The target is an XRE family transcriptional regulator from Bacillaceae, or possibly one domain of it. Its site is a largely helical surface, with an exposed aromatic side chain, a loop and several acidic residues. The binder was a nanobody, numbered sequentially along its chain rather than by an antibody scheme. Every structure and outcome here is a model's prediction, untested by experiment.

Target sequence: MANYIESKLYNVVIGIKIRKLRTERKWTQEELAFRAGMDVTYISDLENGKRNPTNITMKAVAEALEIEYNEIYPTPEEIKEYN

Starting nanobody: QVQLVESGGGLVQAGDSLTLSCAASGRISSILALGWFRQHPGKEREFVASIYVIDGSTYYADSVKGRFTISRDDVKNMVYLQMNSLKPEDTAVYYCAAVATVVRGGVSYLEIYWGQGTQVTVSS

Computed backbone of the complex, before any changes:
């Protein structure tokens, strides 16, 4: 139960961070999807916390955003913030 | 490792059609998607259209849906943007773009390649 709740919250925080980073650049989801080489629906689902992203997915998104991909992964402090 | 060269820009009247072309060369087998962006005077570059290599899926900015069509010729390594019903607000420098994989030391990275741009001016 705790691991499931933490897993759902983890994906939600990832989605929020991605949306924030994208909107700071004034990019549409189509632009991020293009830059990440991914389907637009997948980017939308990811931002809304509807997917468990793989490490490969996270790497591609981070590269598209031109950041270190650890900046997308939630810290324990960030997870607590959304509890 | 990927070079992109646009052509076909110019001055046209509102309501006219224009086709932009982009020739891709270099490591073209690594390209995942091709697209068009544009930059209006004094503004940041914005997405226009994309086409994905694996399945041919296309996507468009809302401002161009129904008027612009992206297409690709695999044999010639060309990507096209057919622009119909042009409006003064379509005036911009248009850039071809490609997203491709690059493998370094056994690790795969994404890189984005840009053309030099071609001016499209639509007068009223």

On the target, F34 lay between E30 and E31 on one side and the G37 to V40 stretch on the other, with K59, A60 and E63 on another helix. Each round edited the best design so far, called the reference.

## Round 1: Position 110

The first edit was L to H at position 110, in CDR3. The leucine lay against target A36 and A60, and its backbone hydrogen-bonded to E63. The variant ranked higher and became the reference. Histidine touched G37 and hydrogen-bonded to the backbone of A36, which leucine's side chain cannot do. That bond probably outweighed two lost elsewhere, from binder Y52 to the target A33 backbone and from binder Y59 to D39.

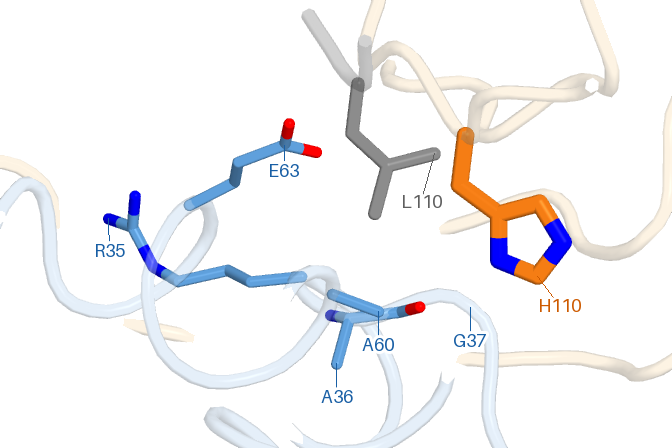
L to H at position 110 near target A36, G37, A60 and E63, with the old side chain gray, the new one orange and target residues blue. Throughout, dashed lines are the polar contacts of just the one model drawn; a bond that most other predictions lack is treated as absent in the text.

## Round 2: Position 32

In CDR1, where leucine only grazed target G37, the edit was L to V at position 32. It scored below the reference and was dropped. Valine grazed G37 too, and binder V99 gained contact with F34, so the contacts did not explain the decline.

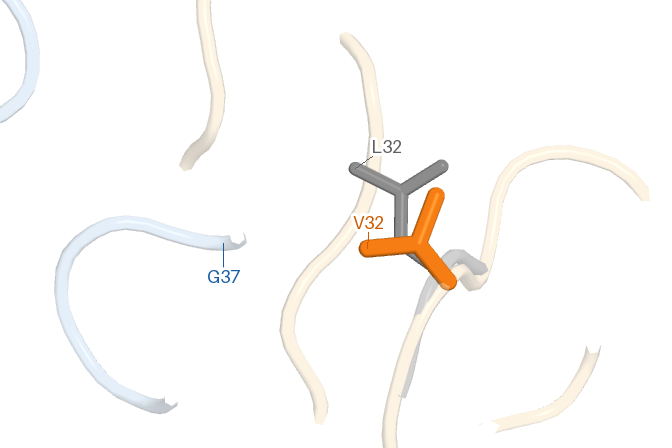
L to V at position 32, beside target G37.

## Round 3: Position 50

The edit S to K at position 50 replaced a small CDR2 residue resting against target F34. The modelled interaction got weaker, and serine stayed. Lysine touched F34 and hydrogen-bonded to the M38 backbone, but the pose shifted. Despite new contacts for binder Y52 and V99, binder F47 left E31, Y52 left M38 and Y59 left E30. Accommodating a long, charged chain may have cost more than its bond returned.

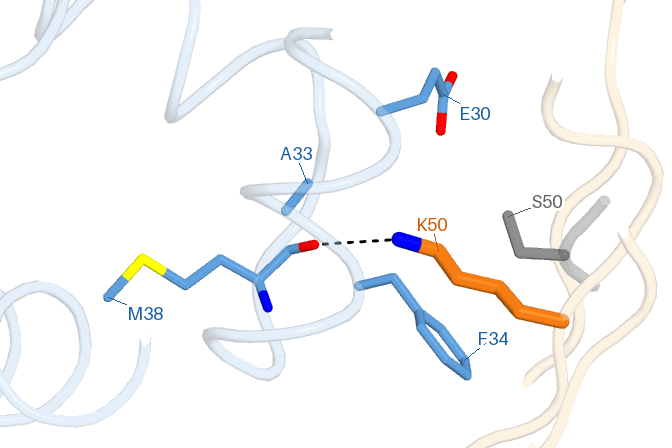
S to K at position 50, with target E30, A33, F34 and M38.

## Round 4: Position 35

Next came G to I at position 35, a CDR1 glycine in faint contact with target F34. The variant ranked far lower and was discarded. It could not be placed reliably on the target, possibly because isoleucine filled space that F34 needed.

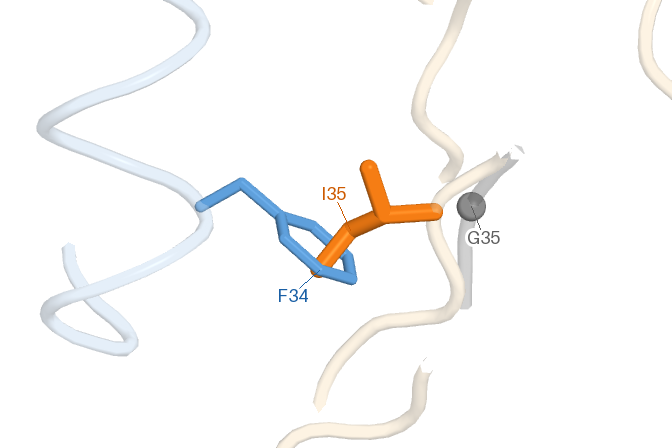
G to I at position 35, laid onto the reference pose beside target F34.

## Round 5: Positions 35 and 97

This round combined G to I at position 35 with A to R at position 97, in CDR3. The glycine skimmed target F34, and the alanine sat against it. The pair underperformed badly in silico, gave no dependable pose and was dropped. Since isoleucine alone had done likewise, the arginine could not be judged.

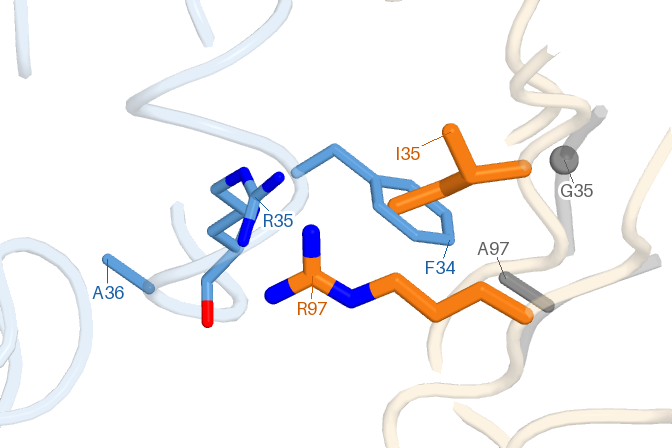
G to I at position 35 and A to R at position 97, laid onto the reference pose near target F34, R35 and A36.

## Round 6: Positions 35 and 52

Here G to N at position 35, at the edge of target F34, accompanied Y to R at position 52. That CDR2 tyrosine leaned on target M38 and hydrogen-bonded to its backbone. The combination scored far below the reference and was not kept. Its binding geometry was uncertain. Crowding of F34 was again plausible, but either edit could have contributed.

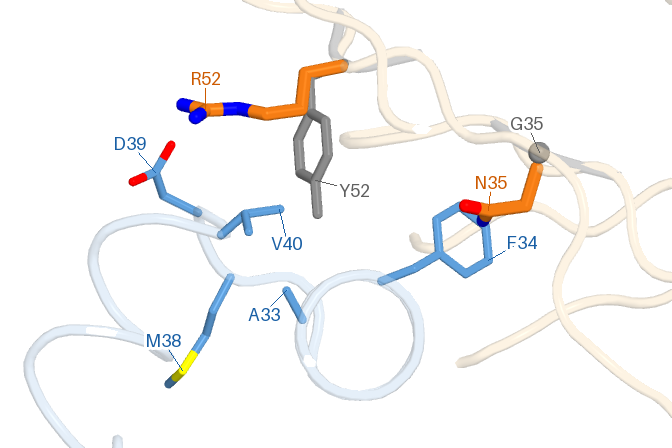
G to N at position 35 and Y to R at position 52, laid onto the reference pose near target F34, M38 and D39.

## Round 7: Position 50

The serine adjoining target F34 was changed again, by S to Y at position 50. The modelled interaction got stronger, and the variant became the reference. Tyrosine spread across target E30, A33, F34 and V40 and hydrogen-bonded to the M38 backbone. Lysine had also made that bond, so the broad, uncharged ring was the likelier advantage.

Elsewhere, binder Y52 lost its own bond to M38 but touched D39, L32 replaced H110 against G37, and binder D55 came close to the like-charged target D39.

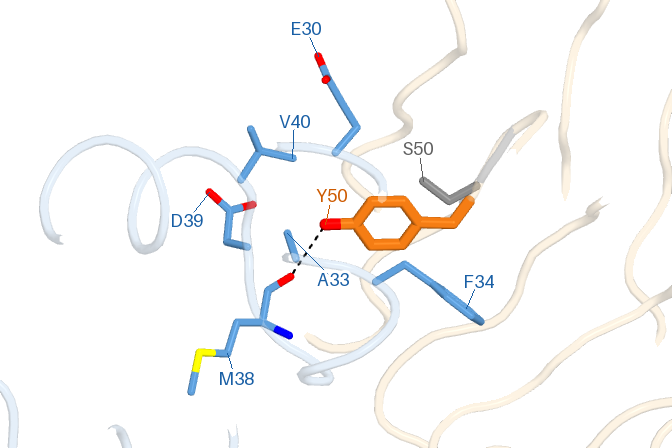
S to Y at position 50, among target E30, A33, F34, M38 and V40.

## Round 8: Position 52

The edit Y to R at position 52 was now made alone, removing a ring that lay over target M38 and D39. It was predicted to be deleterious, and tyrosine was retained. Arginine formed a salt bridge with D39, and binder D55 no longer crowded that charge. However, the M38 contact disappeared, and binder L32 and V99 left G37. An exposed ion pair apparently could not replace this packing.

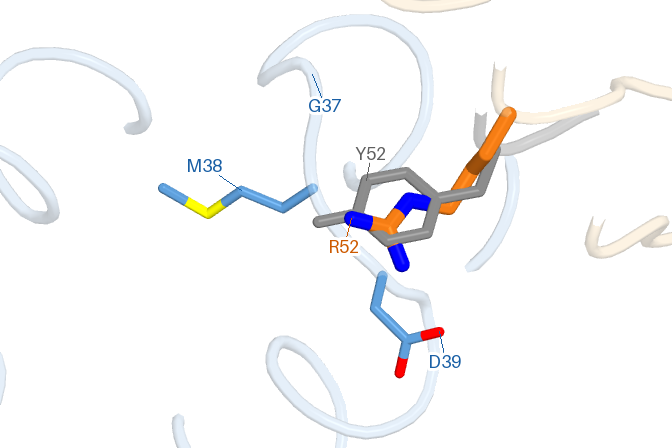
Y to R at position 52, with target G37, M38 and D39.

## Round 9: Position 59

The edit Y to H at position 59 altered a CDR2 tyrosine that touched target E30, D39 and V40 and had regained its hydrogen bond to D39. It was predicted to be neutral, so the reference stood. Histidine kept only the V40 contact, while binder Y50 lost its own with V40. The tyrosine's other interactions therefore seemed to contribute little.

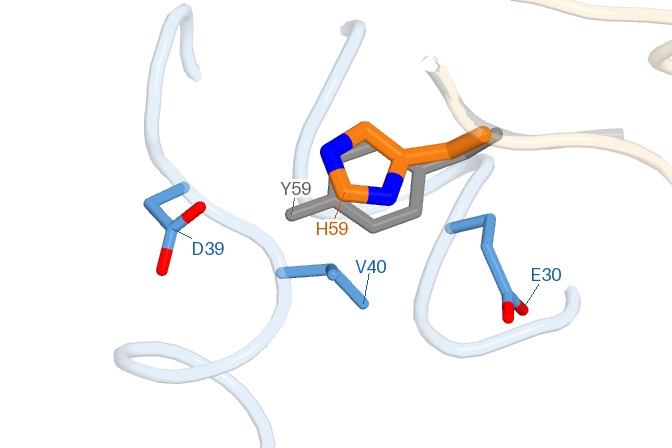
Y to H at position 59, near target E30, D39 and V40.

## Round 10: Position 52

The ring covering target M38 and D39 was replaced through Y to P at position 52. This variant ranked far lower and was set aside, with no convincing placement on the target. Proline lacks tyrosine's reach and restricts the backbone, so it may have both removed packing and distorted CDR2.

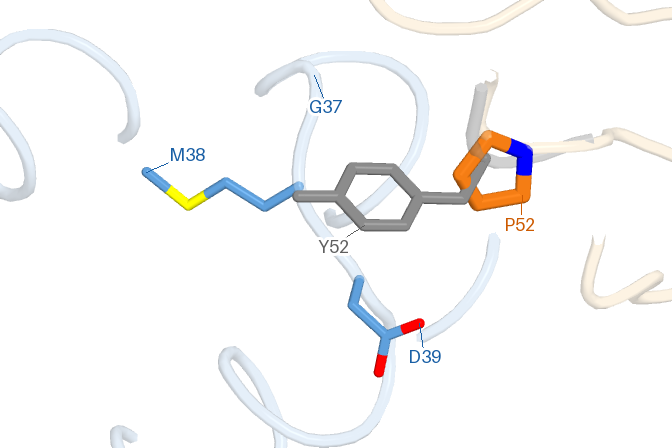
Y to P at position 52, laid onto the reference pose near target G37, M38 and D39.

## Round 11: Positions 35 and 55

This round paired G to M at position 35, bordering target F34, with D to E at position 55, the CDR2 acid near target D39. The variant scored far below the reference and was rejected. No reliable complex emerged. Glutamate preserved the negative charge, and every variant with a side chain at position 35 had fared this way, so methionine was the likelier cause, though it was not isolated.

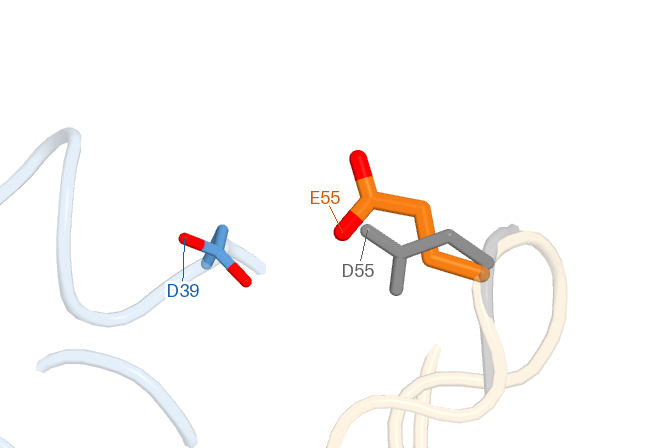
D to E at position 55, laid onto the reference pose beside target D39.

## Round 12: Position 59

The edit Y to E at position 59 revisited the tyrosine contacting target E30, D39 and V40. The modelled interaction got much weaker, the pose became uncertain, and the edit was dropped. Histidine had shed most of those contacts harmlessly, which pointed to repulsion between the glutamate and target E30 and D39.

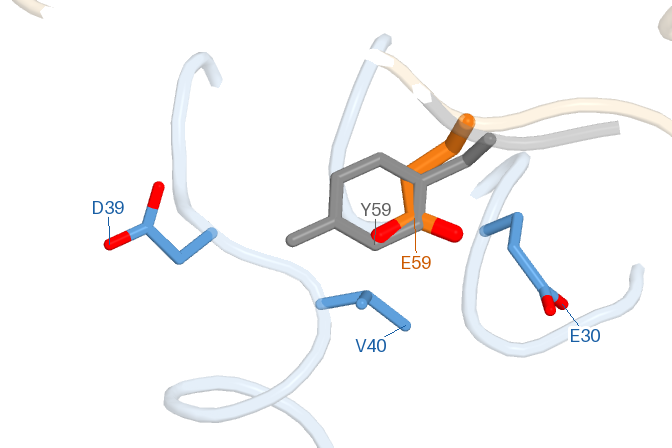
Y to E at position 59, with target E30, D39 and V40.

## Round 13: Position 97

In CDR3, A to Q at position 97 lengthened a side chain nestled against target F34. The variant underperformed in silico, so alanine remained. The nanobody adopted a different pose, in which glutamine made no consistent target contact. There was probably too little room beside F34 for a larger, polar group.

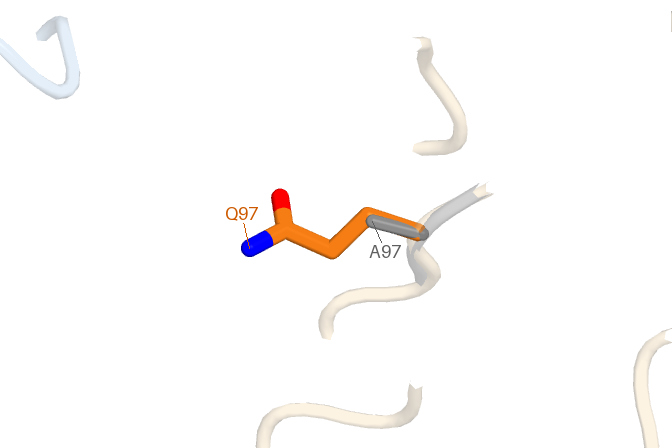
A to Q at position 97, with the old binder laid onto the new pose and no target residue close enough to draw.

## Round 14: Position 50

The edit Y to D at position 50 removed the ring that spanned target E30, A33, F34 and V40 and bonded to the M38 backbone. It was predicted to be strongly deleterious and was discarded. No trustworthy pose was found. Aspartate offered little packing surface and would have put a negative charge near E30, which may explain why it failed where the smaller serine had been tolerated.

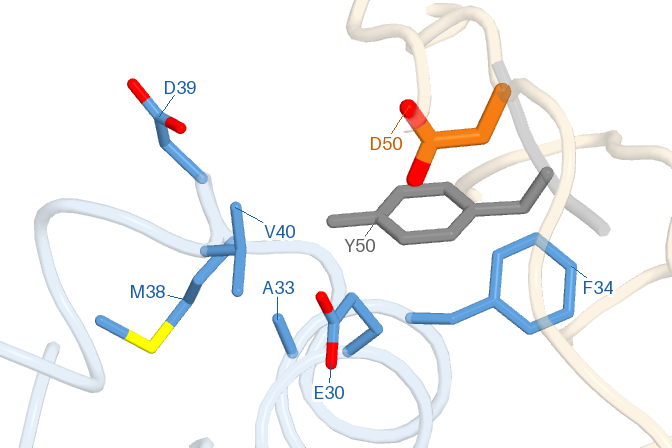
Y to D at position 50, among target E30, A33, F34, M38 and V40.

## Round 15: Positions 33 and 109

Two edits came together: A to T at position 33, in CDR1, and Y to N at position 109, in CDR3. The alanine touched target F34, while the tyrosine only brushed K59 and E63. The pair outperformed the reference in silico and replaced it.

Threonine kept the F34 contact, reached G37 and hydrogen-bonded to the F34 backbone. Asparagine hydrogen-bonded to K59 and lay against E63. Binder Y50 also traded its packing against V40 for a bond to that residue's backbone. Both compact polar side chains plausibly helped, but their contributions could not be separated.

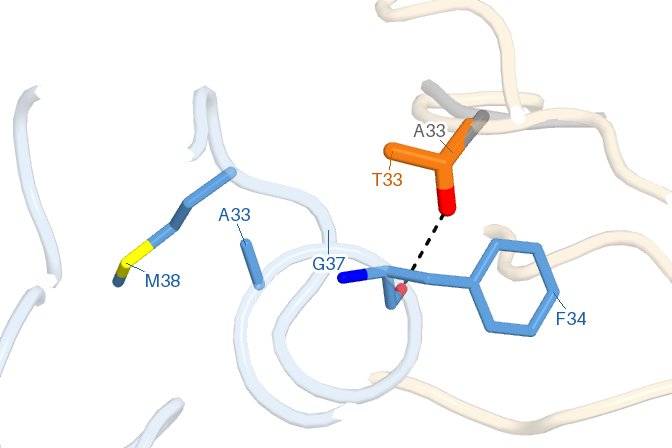
A to T at position 33, with target A33, F34, G37 and M38.

## Round 16: Positions 33 and 110

This round joined T to D at position 33 with H to L at position 110. The threonine touched target F34 and G37 and bonded to the F34 backbone. The histidine bonded to the A36 backbone, touched A60 and held E63 through its own backbone. The variant ranked far lower, lacked a credible pose and was not kept. Neither replacement side chain would normally donate a hydrogen bond to a backbone carbonyl. Leucine had been tolerated in the starting design, so a charge beside F34 was the stronger suspect, although neither edit was isolated here.

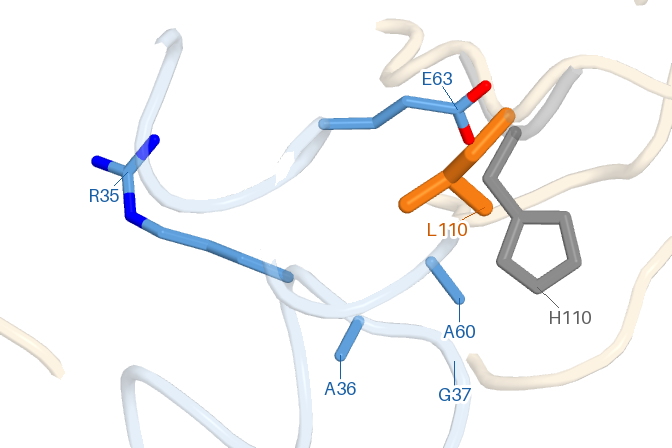
H to L at position 110, laid onto the reference pose near target A36, G37, A60 and E63.

## What the target wants

The best design came from round 15 and carried Y50, H110, T33 and N109. It ranked far above the start, with a moderately confident predicted interface.

Final nanobody: QVQLVESGGGLVQAGDSLTLSCAASGRISSILTLGWFRQHPGKEREFVAYIYVIDGSTYYADSVKGRFTISRDDVKNMVYLQMNSLKPEDTAVYYCAAVATVVRGGVSNHEIYWGQGTQVTVSS

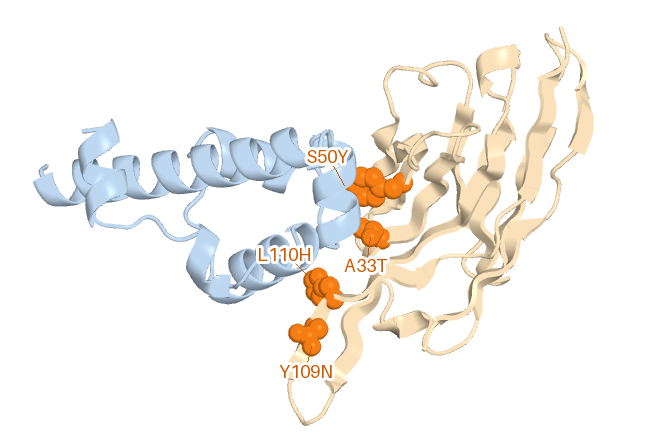
The final complex, with the target pale blue, the binder pale orange and side chains that differ from the start as orange spheres.

The predictions favor enclosing target F34 with the binder's aromatic F37 and Y50, together with T33, A97 and V99, while binder F47 covers target E30 and E31. They favor tyrosine at binder position 52, over target M38 and D39, and leucine over valine at position 32. Position 59 accepts tyrosine or histidine.

They also favor uncharged hydrogen-bonding side chains: binder Y50 and H110 reaching the target backbone and, as a pair, T33 at the F34 backbone and N109 at K59. The changes to avoid are enlarging binder G35 or A97, placing lysine or aspartate at position 50, arginine or proline at 52, glutamate at 59 and, less certainly, aspartate at 33.